Antibody mutations against a bacterial Rieske domain-containing protein, round by round

The target is a Rieske domain-containing protein from Bacteria, and the binder is an antibody Fv with one heavy-chain and one light-chain variable domain.

Target sequence: MKPPEGFFKICKVSDLKEKIGQRFFVDDVDVAVFRIGEEVFALSNVCIHQKAAIIYDGYIEDECVYCPAHGWMFNLRTGKFPGGLKGLDSYEVQILEGDVYVKVFKKEFKW

Starting design, numbered sequentially along each chain: VH: EVQLQQSGPELVKPGASVKMSCKASGYTDTNAIYHWVKQKPGQGLEWIGYIWMEKNEAKYNEKFKGKATLTSDKSSSTAYMELSSLTSEDSAVYYCARGMPMYYWGQGTLVTVSA VL: DIVMTQSPATLSVTPGDRVSLSCRASQSLLLYLHWYRQKSHESPRLLIKYVTELLSGIPSRFSGSGSGSDFTLSINSVEPEDVGVYYCQNAFDFPYTFGSGTKLEIK

Here is the predicted structure of the unmutated complex.
């Protein structure tokens, strides 16, 4: 089965450790990828607080990742802050025959 | 349900060190955060720091750097805190707590520093 | 460090009263604030996470509100078992500072 257009293969599901993030560059986008059980999540790896590329090294609890810099929490499914506020970009993930595919979008830089 | 069992009370002299433990049972996922919290008699709560047991990585309140050292042992699901160069200001109950936020708390370890 | 200021220091009430406990932060926390209760000779217990989210097993008479730097824990109708010291905690930035506490007691 072929992946939908715009998806890039990044790894096998078995390459992802339970609740330990990994960093990937997907179409030149810096992406943090996480696995919880059979689900895989993909977020921007760049923390909006200090623009540091450190989200993949974050602590995971209750389907949220905590940025290592200052403990800011982001929902793994949506990238949102507590209360549903906008946080990190969240990217589409598909798993096809044990392979993980991610579709990214490039955000306009806001200066 | 997670239960945290802390080591027993300590009576120590000024200048000494003490190492206390916090053993988790019931649910032993090592991918967890363990905090330490100080409470002097009749006073409020003060966050010391935490350790992420899976990675053995600690974060400290700057006030306690050099005073407290956080370590852990994944195989026994035990977090440790060592307090050095003890003074009377270190006399307190010390709690361990697990999670973000602190869902589970140990019973506390009383440290008494007396000449 | 983020300073957490709680008021009143002590609140003496009659069972059935509605009470509100104030917590003020020295800077905005967004919604990164938790509430704990410590009964005499016991460990603290998490009651409310992220301002409004009641933990399982906490009676519905408890609620939390606020945002930014001003937060409130409310008890709709106080019961004798609610006595203890209530602490708010900054969860926005290290160090995760606690407030000084509000002691709730029955007259």
């Amino acid at each position: 089965m072929k992946p939908p257009e715009g998806f890039f293969k990044i790894c096998k599901v078995s390459d992802l450790k339970e609740k330990i993030g990994q960093r990937f560059f997907v179409d030149d986008v810096d992406v943090a990828v996480f696995r919880i059980g059979e689900e895989v999540f993909a977020l921007s790896n760049v923390c909006i607080h200090q623009k540091a590329a450190i989200i993949y090294d974050g602590y995971i609890e209750d389907e949220c990742v905590y940025c290592p810099a200052h403990g800011w929490m982001f929902n793994l499914r949506t990238g949102k802050f507590p209360g549903g506020l906008k946080g990190l970009d969240s990217y589409e993930v598909q798993i096809l025959e044990g392979d993980v595919y991610v579709k990214v979008f490039k955000k306009e830089f806001k200066w | 349900e997670v239960q945290l069992q802390q080591s027993g009370p300590e009576l120590v002299k000024p200048g000494a060190s003490v190492k206390m433990s916090c053993k988790a049972s019931g649910y032993t996922d090592t991918n967890a955060i363990y905090h330490w919290v100080k409470q002097k008699p009749g006073q409020g709560l003060e966050w010391i720091g935490y350790i992420w047991m899976e990675k053995n990585e600690a974060k400290y309140n700057e006030k306690f750097k050099g005073k407290a050292t956080l370590t852990s042992d994944k195989s026994s699901s035990t977090a440790y805190m060592e307090l050095s160069s003890l003074t009377s200001e270190d006399s307190a109950v010390y709690y361990c707590a697990r999670g973000m936020p602190m869902y589970y708390w140990g019973q506390g370890t009383l440290v008494t520093v007396s000449a | 460090d983020i300073v957490m200021t709680q008021s009143p220091a002590t609140l003496s009430v009659t069972p059935g009263d509605r009470v509100s406990l104030s917590c003020r932060a020295s800077q905005s926390l967004l919604l990164y604030l938790h509430w704990y209760r410590q009964k005499s000779h016991e460990s603290p217990r998490l009651l409310i996470k992220y301002v409004t989210e009641l933990l399982s097993g906490i009676p519905s008479r408890f609620s939390g509100s606020g945002s930014g730097s001003d937060f409130t824990l409310s008890i709709n109708s106080v019961e004798p078992e609610d006595v203890g010291v209530y602490y708010c905690q900054n969860a926005f930035d290290f160090p995760y500072t606690f407030g000084s506490g509000t002691k709730l007691e029955i007259k």

Every structure here is computed, and every effect I report rests on an interface score from a structure prediction model, not on a measurement, so whether any of these designs really binds is unknown.

Round 1 is light-chain Y32N, tried on the starting design, which is the first reference. Compared with that reference, Y32N is predicted to preserve affinity for the target, so the reference stays as it was. Y32 sits in CDR-L1, where its side chain hydrogen-bonds to the backbone of target M73 and packs against target M73, F81 and P82. N32 keeps only a faint touch on F81 and P82, while its neighbour, light-chain L30, now packs on F81. My inference is that this new contact offsets part of what the smaller, polar side chain gives up.

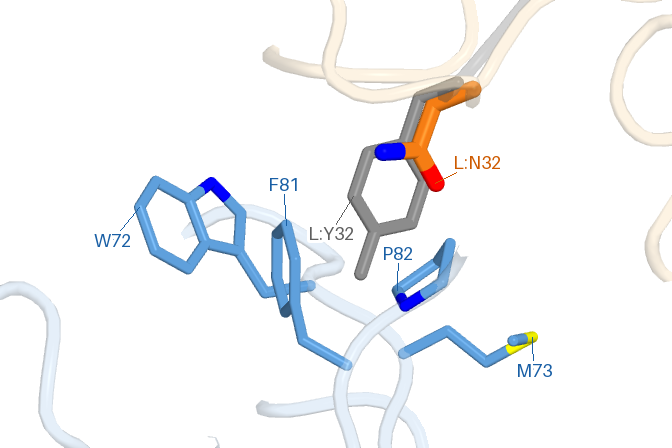
Modelled close-up of light-chain Y32N near target W72, M73, F81 and P82, with the old side chain in gray, the new one in orange and the target's residues in blue. These views use one predicted model apiece and draw its polar contacts as dashes; the discussion ignores those that don't recur across predictions.

Round 2 pairs two heavy-chain mutations, N31D and K55R. For binding to the target, the pair is predicted to be strongly detrimental, and the reference stays. In the reference, N31 (CDR-H1) hydrogen-bonds through its side chain to the backbone of target K19, and K55 (CDR-H2) forms a salt bridge with target D57. The model can't place the double mutant with any confidence, so there are no new contacts to compare. K55R keeps the positive charge, and N31D puts an acid near a lysine, so simple charge counting doesn't explain the drop. Nor can the blame be split between the two.

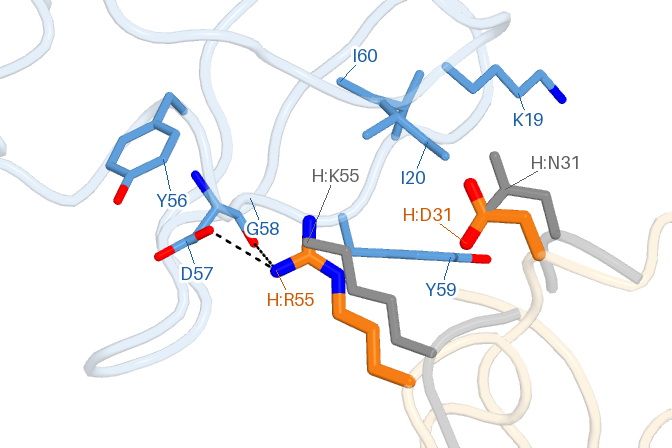
Modelled close-up of heavy-chain K55R and N31D, with target K19, I20, Y56, D57, G58, Y59 and I60 drawn.

Round 3 is heavy-chain K55D on its own. Standing against the reference: it is predicted to underperform by a wide margin, and it is dropped. This is the same CDR-H2 lysine that pairs with target D57. Swapping it for aspartate turns a positive charge into a negative one, right where the target already has an acid. Once again the model gives no trustworthy placement for the mutant, but repulsion between two like charges is a reasonable inference for why this goes so badly.

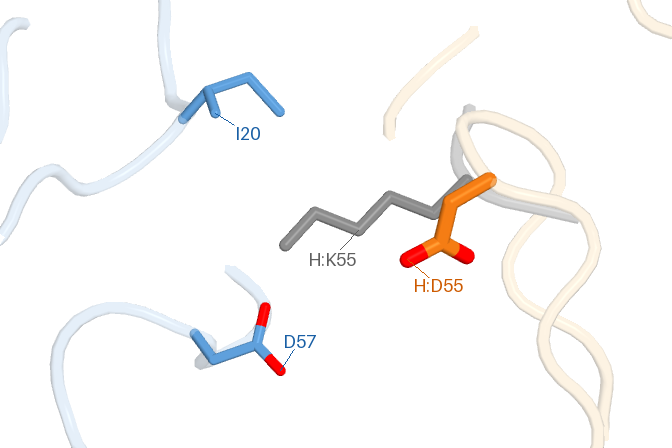
Modelled close-up of heavy-chain K55D, laid onto the earlier design's pose, with target I20 and D57 drawn.

Round 4 returns to CDR-L1 with light-chain Y32P. Compared with the reference, Y32P is predicted to enhance affinity for the target, and it becomes the new reference. P32 still packs on target M73 and P82, but the tyrosine's hydrogen bond to the M73 backbone and its packing on F81 are gone. Around it, light-chain L30 now packs on F81, heavy-chain K59 packs on P68, and light-chain F94 forms a backbone-to-backbone hydrogen bond with H70. On the debit side, light-chain Y50 no longer packs on P82, and light-chain F92 loses its backbone hydrogen bond to W72. Small size can't be the whole answer, since asparagine is small too and only broke even. Proline does keep a nonpolar surface against M73 and P82, which may be part of it.

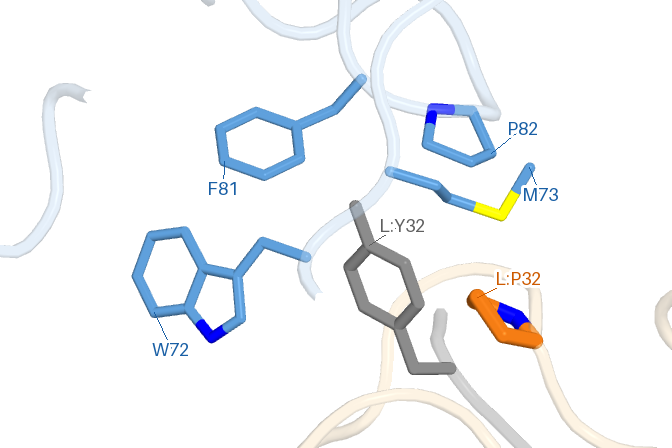
Modelled close-up of light-chain Y32P, with target W72, M73, F81 and P82 drawn.

Round 5 is light-chain A91F, in CDR-L3. For binding to the target, A91F is predicted to be neutral, so the reference carries on without it. A91 only grazes target G71, whereas F91 packs on target Y66. Two other contacts appear: heavy-chain M100 packs on E61, and the side chain of light-chain Y96 hydrogen-bonds to the backbone of G71. An aromatic ring against a tyrosine is sensible chemistry, but the contacts don't say why these additions fail to lift the overall prediction.

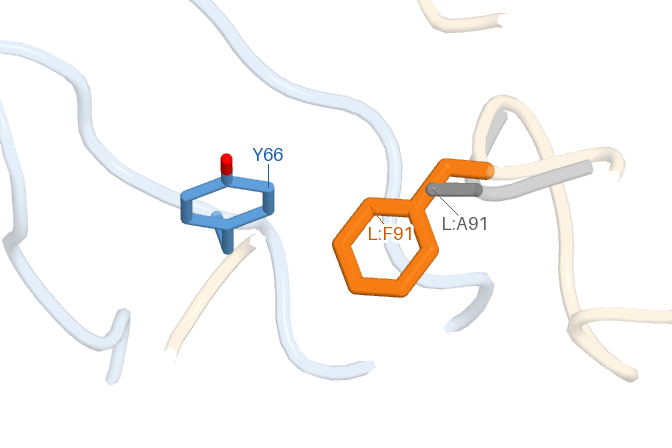
Modelled close-up of light-chain A91F, with target Y66 drawn.

Round 6 changes two heavy-chain CDR-H2 residues together, W52R and K55R. Standing against the reference: the pair is predicted to underperform it, and it isn't kept. W52 packs on target D57, G58 and Y59. R52 trades that packing for a salt bridge with D57 and a hydrogen bond to its backbone. R55 keeps the salt bridge that K55 makes with D57 but loses the packing on I20. Further away, heavy-chain K59 stops packing on P68 and light-chain F94 loses its backbone bond with H70, although light-chain F92 regains one to W72. The likely reading is that extra charge around D57 doesn't repay the lost packing, but the two mutations can't be separated here.

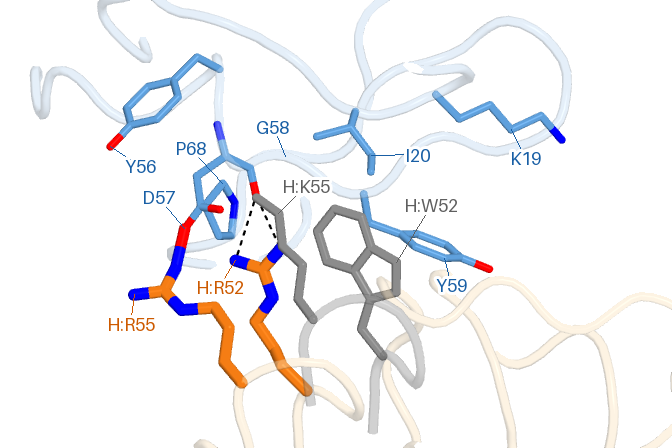
Modelled close-up of heavy-chain W52R and K55R, with target K19, I20, Y56, D57, G58, Y59 and P68 drawn.

Round 7 combines heavy-chain W52D with light-chain F92Y. Compared with the reference, the pair is predicted to reduce affinity for the target severely, and the reference stays. W52 packs on target D57, G58 and Y59, while F92, in CDR-L3, packs on target W72. The model can't settle either new side chain, so there are no replacement contacts to describe. W52D swaps a large aromatic for a small acid beside D57, which is a plausible cause, but F92Y was changed at the same time and its share is unknown.

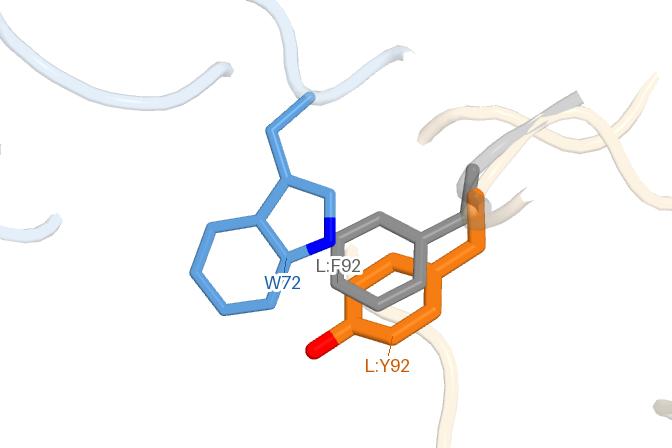
Modelled close-up of light-chain F92Y, laid onto the earlier design's pose, with target W72 drawn.

Round 8 is light-chain P32F. For binding to the target, P32F is predicted to be detrimental, so P32 stays in the reference. On paper F32 touches more: it packs on target W72, F81 and P82, though no longer on M73. Heavy-chain D29 also gains a salt bridge with K19, light-chain Y50 packs on P82, and light-chain F92 makes a backbone hydrogen bond to W72. Against that, heavy-chain K59 loses its packing on P68 and light-chain F94 its backbone bond with H70. The contact list doesn't really explain the result. It does show that a bigger aromatic with more neighbours isn't automatically an improvement at this position.

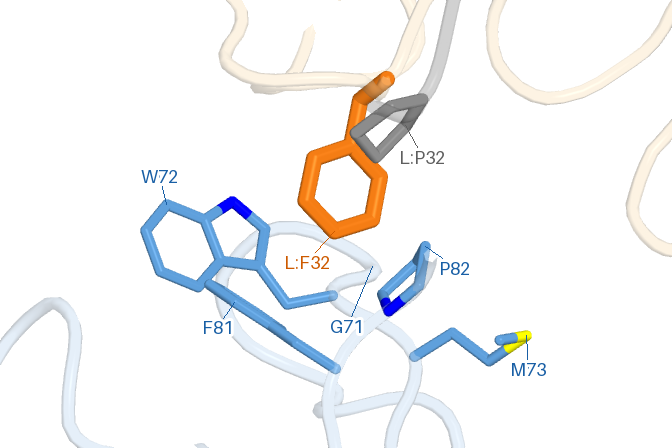
Modelled close-up of light-chain P32F, with the old binder laid onto the new pose and target G71, W72, M73, F81 and P82 drawn.

Round 9 joins heavy-chain G99R to light-chain A91F. Standing against the reference: the pair is predicted to outperform it, and both mutations are carried forward. G99, in CDR-H3, barely reaches target E61. R99 packs on E61 and forms salt bridges with both E61 and D62, a natural match for a positive side chain facing two acids. F91 makes only light contact with Y66 and G71, light-chain Y96 hydrogen-bonds to the backbone of G71, and heavy-chain Y103 loses its hydrogen bond to D62. A91F alone broke even on this same reference in round 5, so the gain probably depends on G99R, though G99R was never tried without F91.

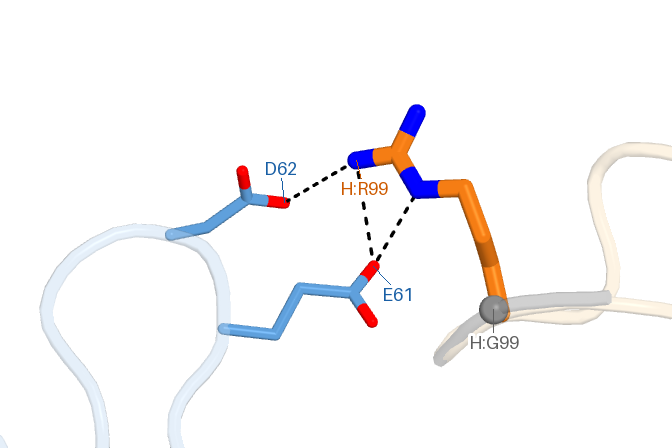
Modelled close-up of heavy-chain G99R, with target E61 and D62 drawn.

Round 10 is heavy-chain W52R by itself. Compared with the reference, W52R is predicted to reduce affinity for the target, and W52 is retained. R52 still packs on target Y59 and gains side-chain hydrogen bonds to the backbone of D57 and G58, but it no longer packs on G58. Elsewhere, heavy-chain K55 loses its packing on I20, and heavy-chain E57 ends up close to D57, acid against acid. Heavy-chain Y103 does recover its hydrogen bond to D62. With no partner mutation to share the blame, the inference is that the broad, flat tryptophan suits this surface better than a charged, flexible arginine.

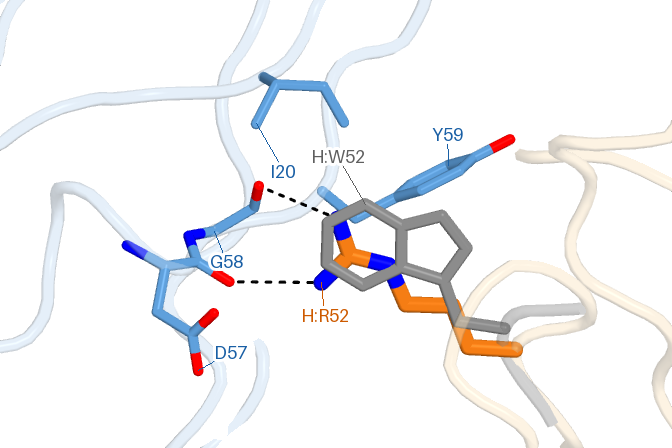
Modelled close-up of heavy-chain W52R, with target I20, D57, G58 and Y59 drawn.

Round 11 is light-chain L31G, in CDR-L1. For binding to the target, L31G is predicted to be beneficial, and it becomes the new reference. L31 packs on target P82, and G31 barely touches it, so the direct effect is a loss. The gains are next door: light-chain Y50 hydrogen-bonds to D62, light-chain F91 packs on Y66, and light-chain Y96 packs on G71. Heavy-chain R99 gives up its salt bridge with D62 but keeps the one with E61. Perhaps removing the leucine's bulk lets the rest of the light chain settle more closely, but that is only an inference.

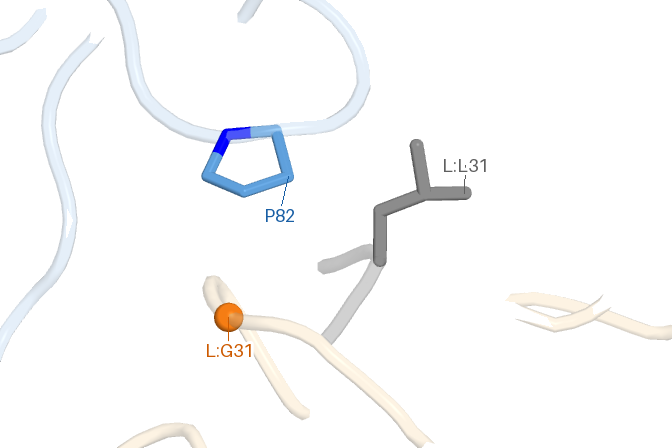
Modelled close-up of light-chain L31G, with the old binder laid onto the new pose and target P82 drawn.

Round 12 is heavy-chain Y103L, in CDR-H3. Standing against the reference: it is predicted to match it, so the reference is unchanged. Y103 only grazes target E61 and D62 at this stage, and L103 has no steady contact with the target at all. Heavy-chain R99 regains its salt bridge with D62, while heavy-chain W52 stops packing on D57 and light-chain Y50 loses its hydrogen bond to D62. The simplest inference is that a side chain contributing so little can be swapped at little cost.

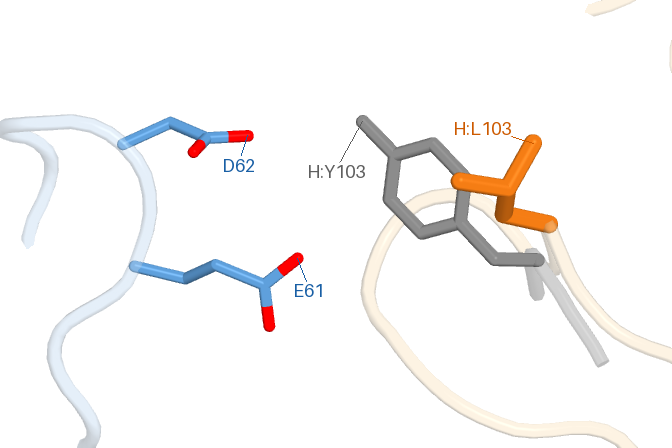
Modelled close-up of heavy-chain Y103L, with target E61 and D62 drawn.

Round 13 puts heavy-chain W52R and K55R together again, now on the newer reference. Compared with that reference, the pair is predicted to reduce affinity for the target by a large margin, and it is rejected. R52 packs on target Y59 and hydrogen-bonds to the backbone of D57 and G58, but W52's packing on D57 and G58 is lost. R55 keeps the D57 salt bridge without the I20 packing. Heavy-chain M100 loses its backbone hydrogen bond to E61, heavy-chain E57 sits near D57 with like charge, and light-chain Y50 switches its hydrogen bond from D62 to Y66. As in round 6, lost packing in CDR-H2 is the likeliest thread.

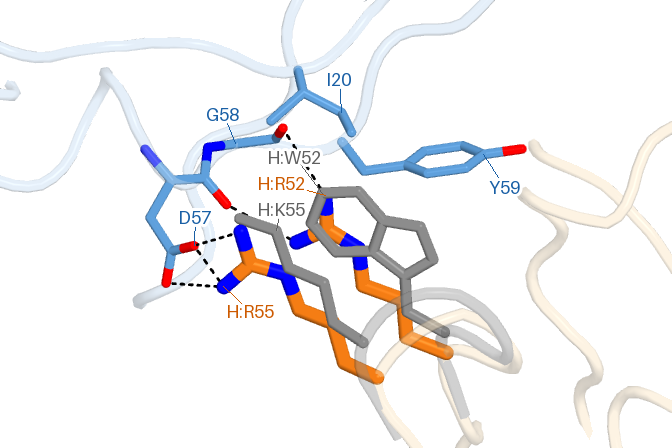
Modelled close-up of heavy-chain W52R and K55R on the newer reference, with target I20, D57, G58 and Y59 drawn.

Round 14 pairs heavy-chain K55R with light-chain L29V. For binding to the target, the pair is predicted to be detrimental, and the reference stays. Position 29 in CDR-L1 has no steady contact with the target before or after. R55 holds the salt bridge with target D57 but no longer packs on I20. Heavy-chain W52 also loses its packing on D57, and light-chain Y50 its hydrogen bond to D62, while heavy-chain R99 gains a salt bridge with D62. The contacts point towards K55R as the weaker link, but L29V could still act indirectly.

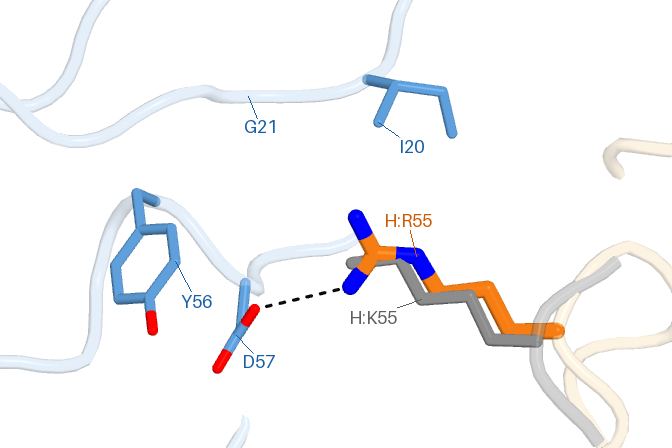
Modelled close-up of heavy-chain K55R, with target I20, G21, Y56 and D57 drawn.

Round 15 pairs heavy-chain E54D with K55R, both in CDR-H2. Standing against the reference: the pair is predicted to underperform it, and neither mutation is kept. E54 barely touches target I20, and the shorter D54 has no steady contact. R55 again keeps the D57 salt bridge and loses the I20 packing, and heavy-chain W52 stops packing on D57. Less contact with I20 and D57 fits the weaker prediction, without showing which mutation matters more.

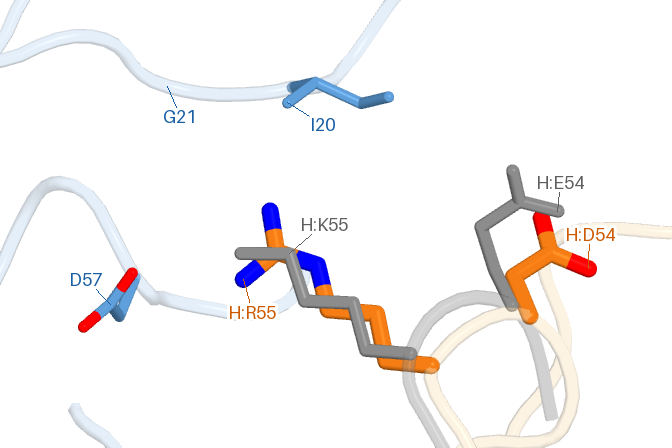
Modelled close-up of heavy-chain K55R and E54D, with target I20, G21 and D57 drawn.

The best design overall is the one from round 11. It carries heavy-chain G99R and light-chain L31G, Y32P and A91F, and it is predicted to be far better than the starting design, with moderate confidence in the modelled interface.

Final design: VH: EVQLQQSGPELVKPGASVKMSCKASGYTDTNAIYHWVKQKPGQGLEWIGYIWMEKNEAKYNEKFKGKATLTSDKSSSTAYMELSSLTSEDSAVYYCARRMPMYYWGQGTLVTVSA VL: DIVMTQSPATLSVTPGDRVSLSCRASQSLLGPLHWYRQKSHESPRLLIKYVTELLSGIPSRFSGSGSGSDFTLSINSVEPEDVGVYYCQNFFDFPYTFGSGTKLEIK

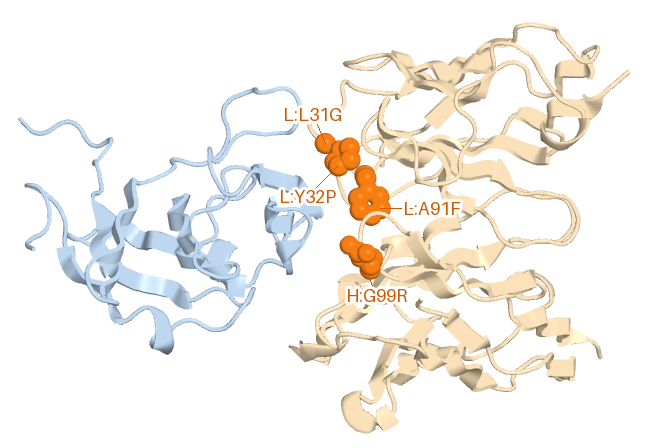
The whole modelled complex of the final design, with the target in pale blue, the binder in pale orange and the side chains that differ from the start as orange spheres.

So what do the predictions favor against this target? In CDR-H2, keep a large aromatic at heavy-chain 52 to pack over D57, G58 and Y59. Arginine there scores worse even alone, and aspartate appeared only in a pair that collapsed. Keep lysine at heavy-chain 55, where it both pairs with D57 and packs on I20. An acid there is predicted to be very poor. Arginine came out behind every time, but always with a companion mutation, so treat that as a strong hint rather than a settled point.

In CDR-H3, a positive side chain at heavy-chain 99 suits the acidic E61 and D62, with the caveat that it was tested only alongside light-chain F91. Heavy-chain 103 looks tolerant.

In CDR-L1, avoid assuming that bulk helps. Proline is favored at light-chain 32 over tyrosine, asparagine and phenylalanine, and glycine over leucine at 31. In CDR-L3, the final model has F91, F92, F94 and Y96 lining Y66 and the stretch from A69 to W72, so aromatics look at home there, though F91 added nothing by itself. The broader lesson is to match charge to the target's acids, protect the packing around them, and not judge a mutation by its number of contacts alone.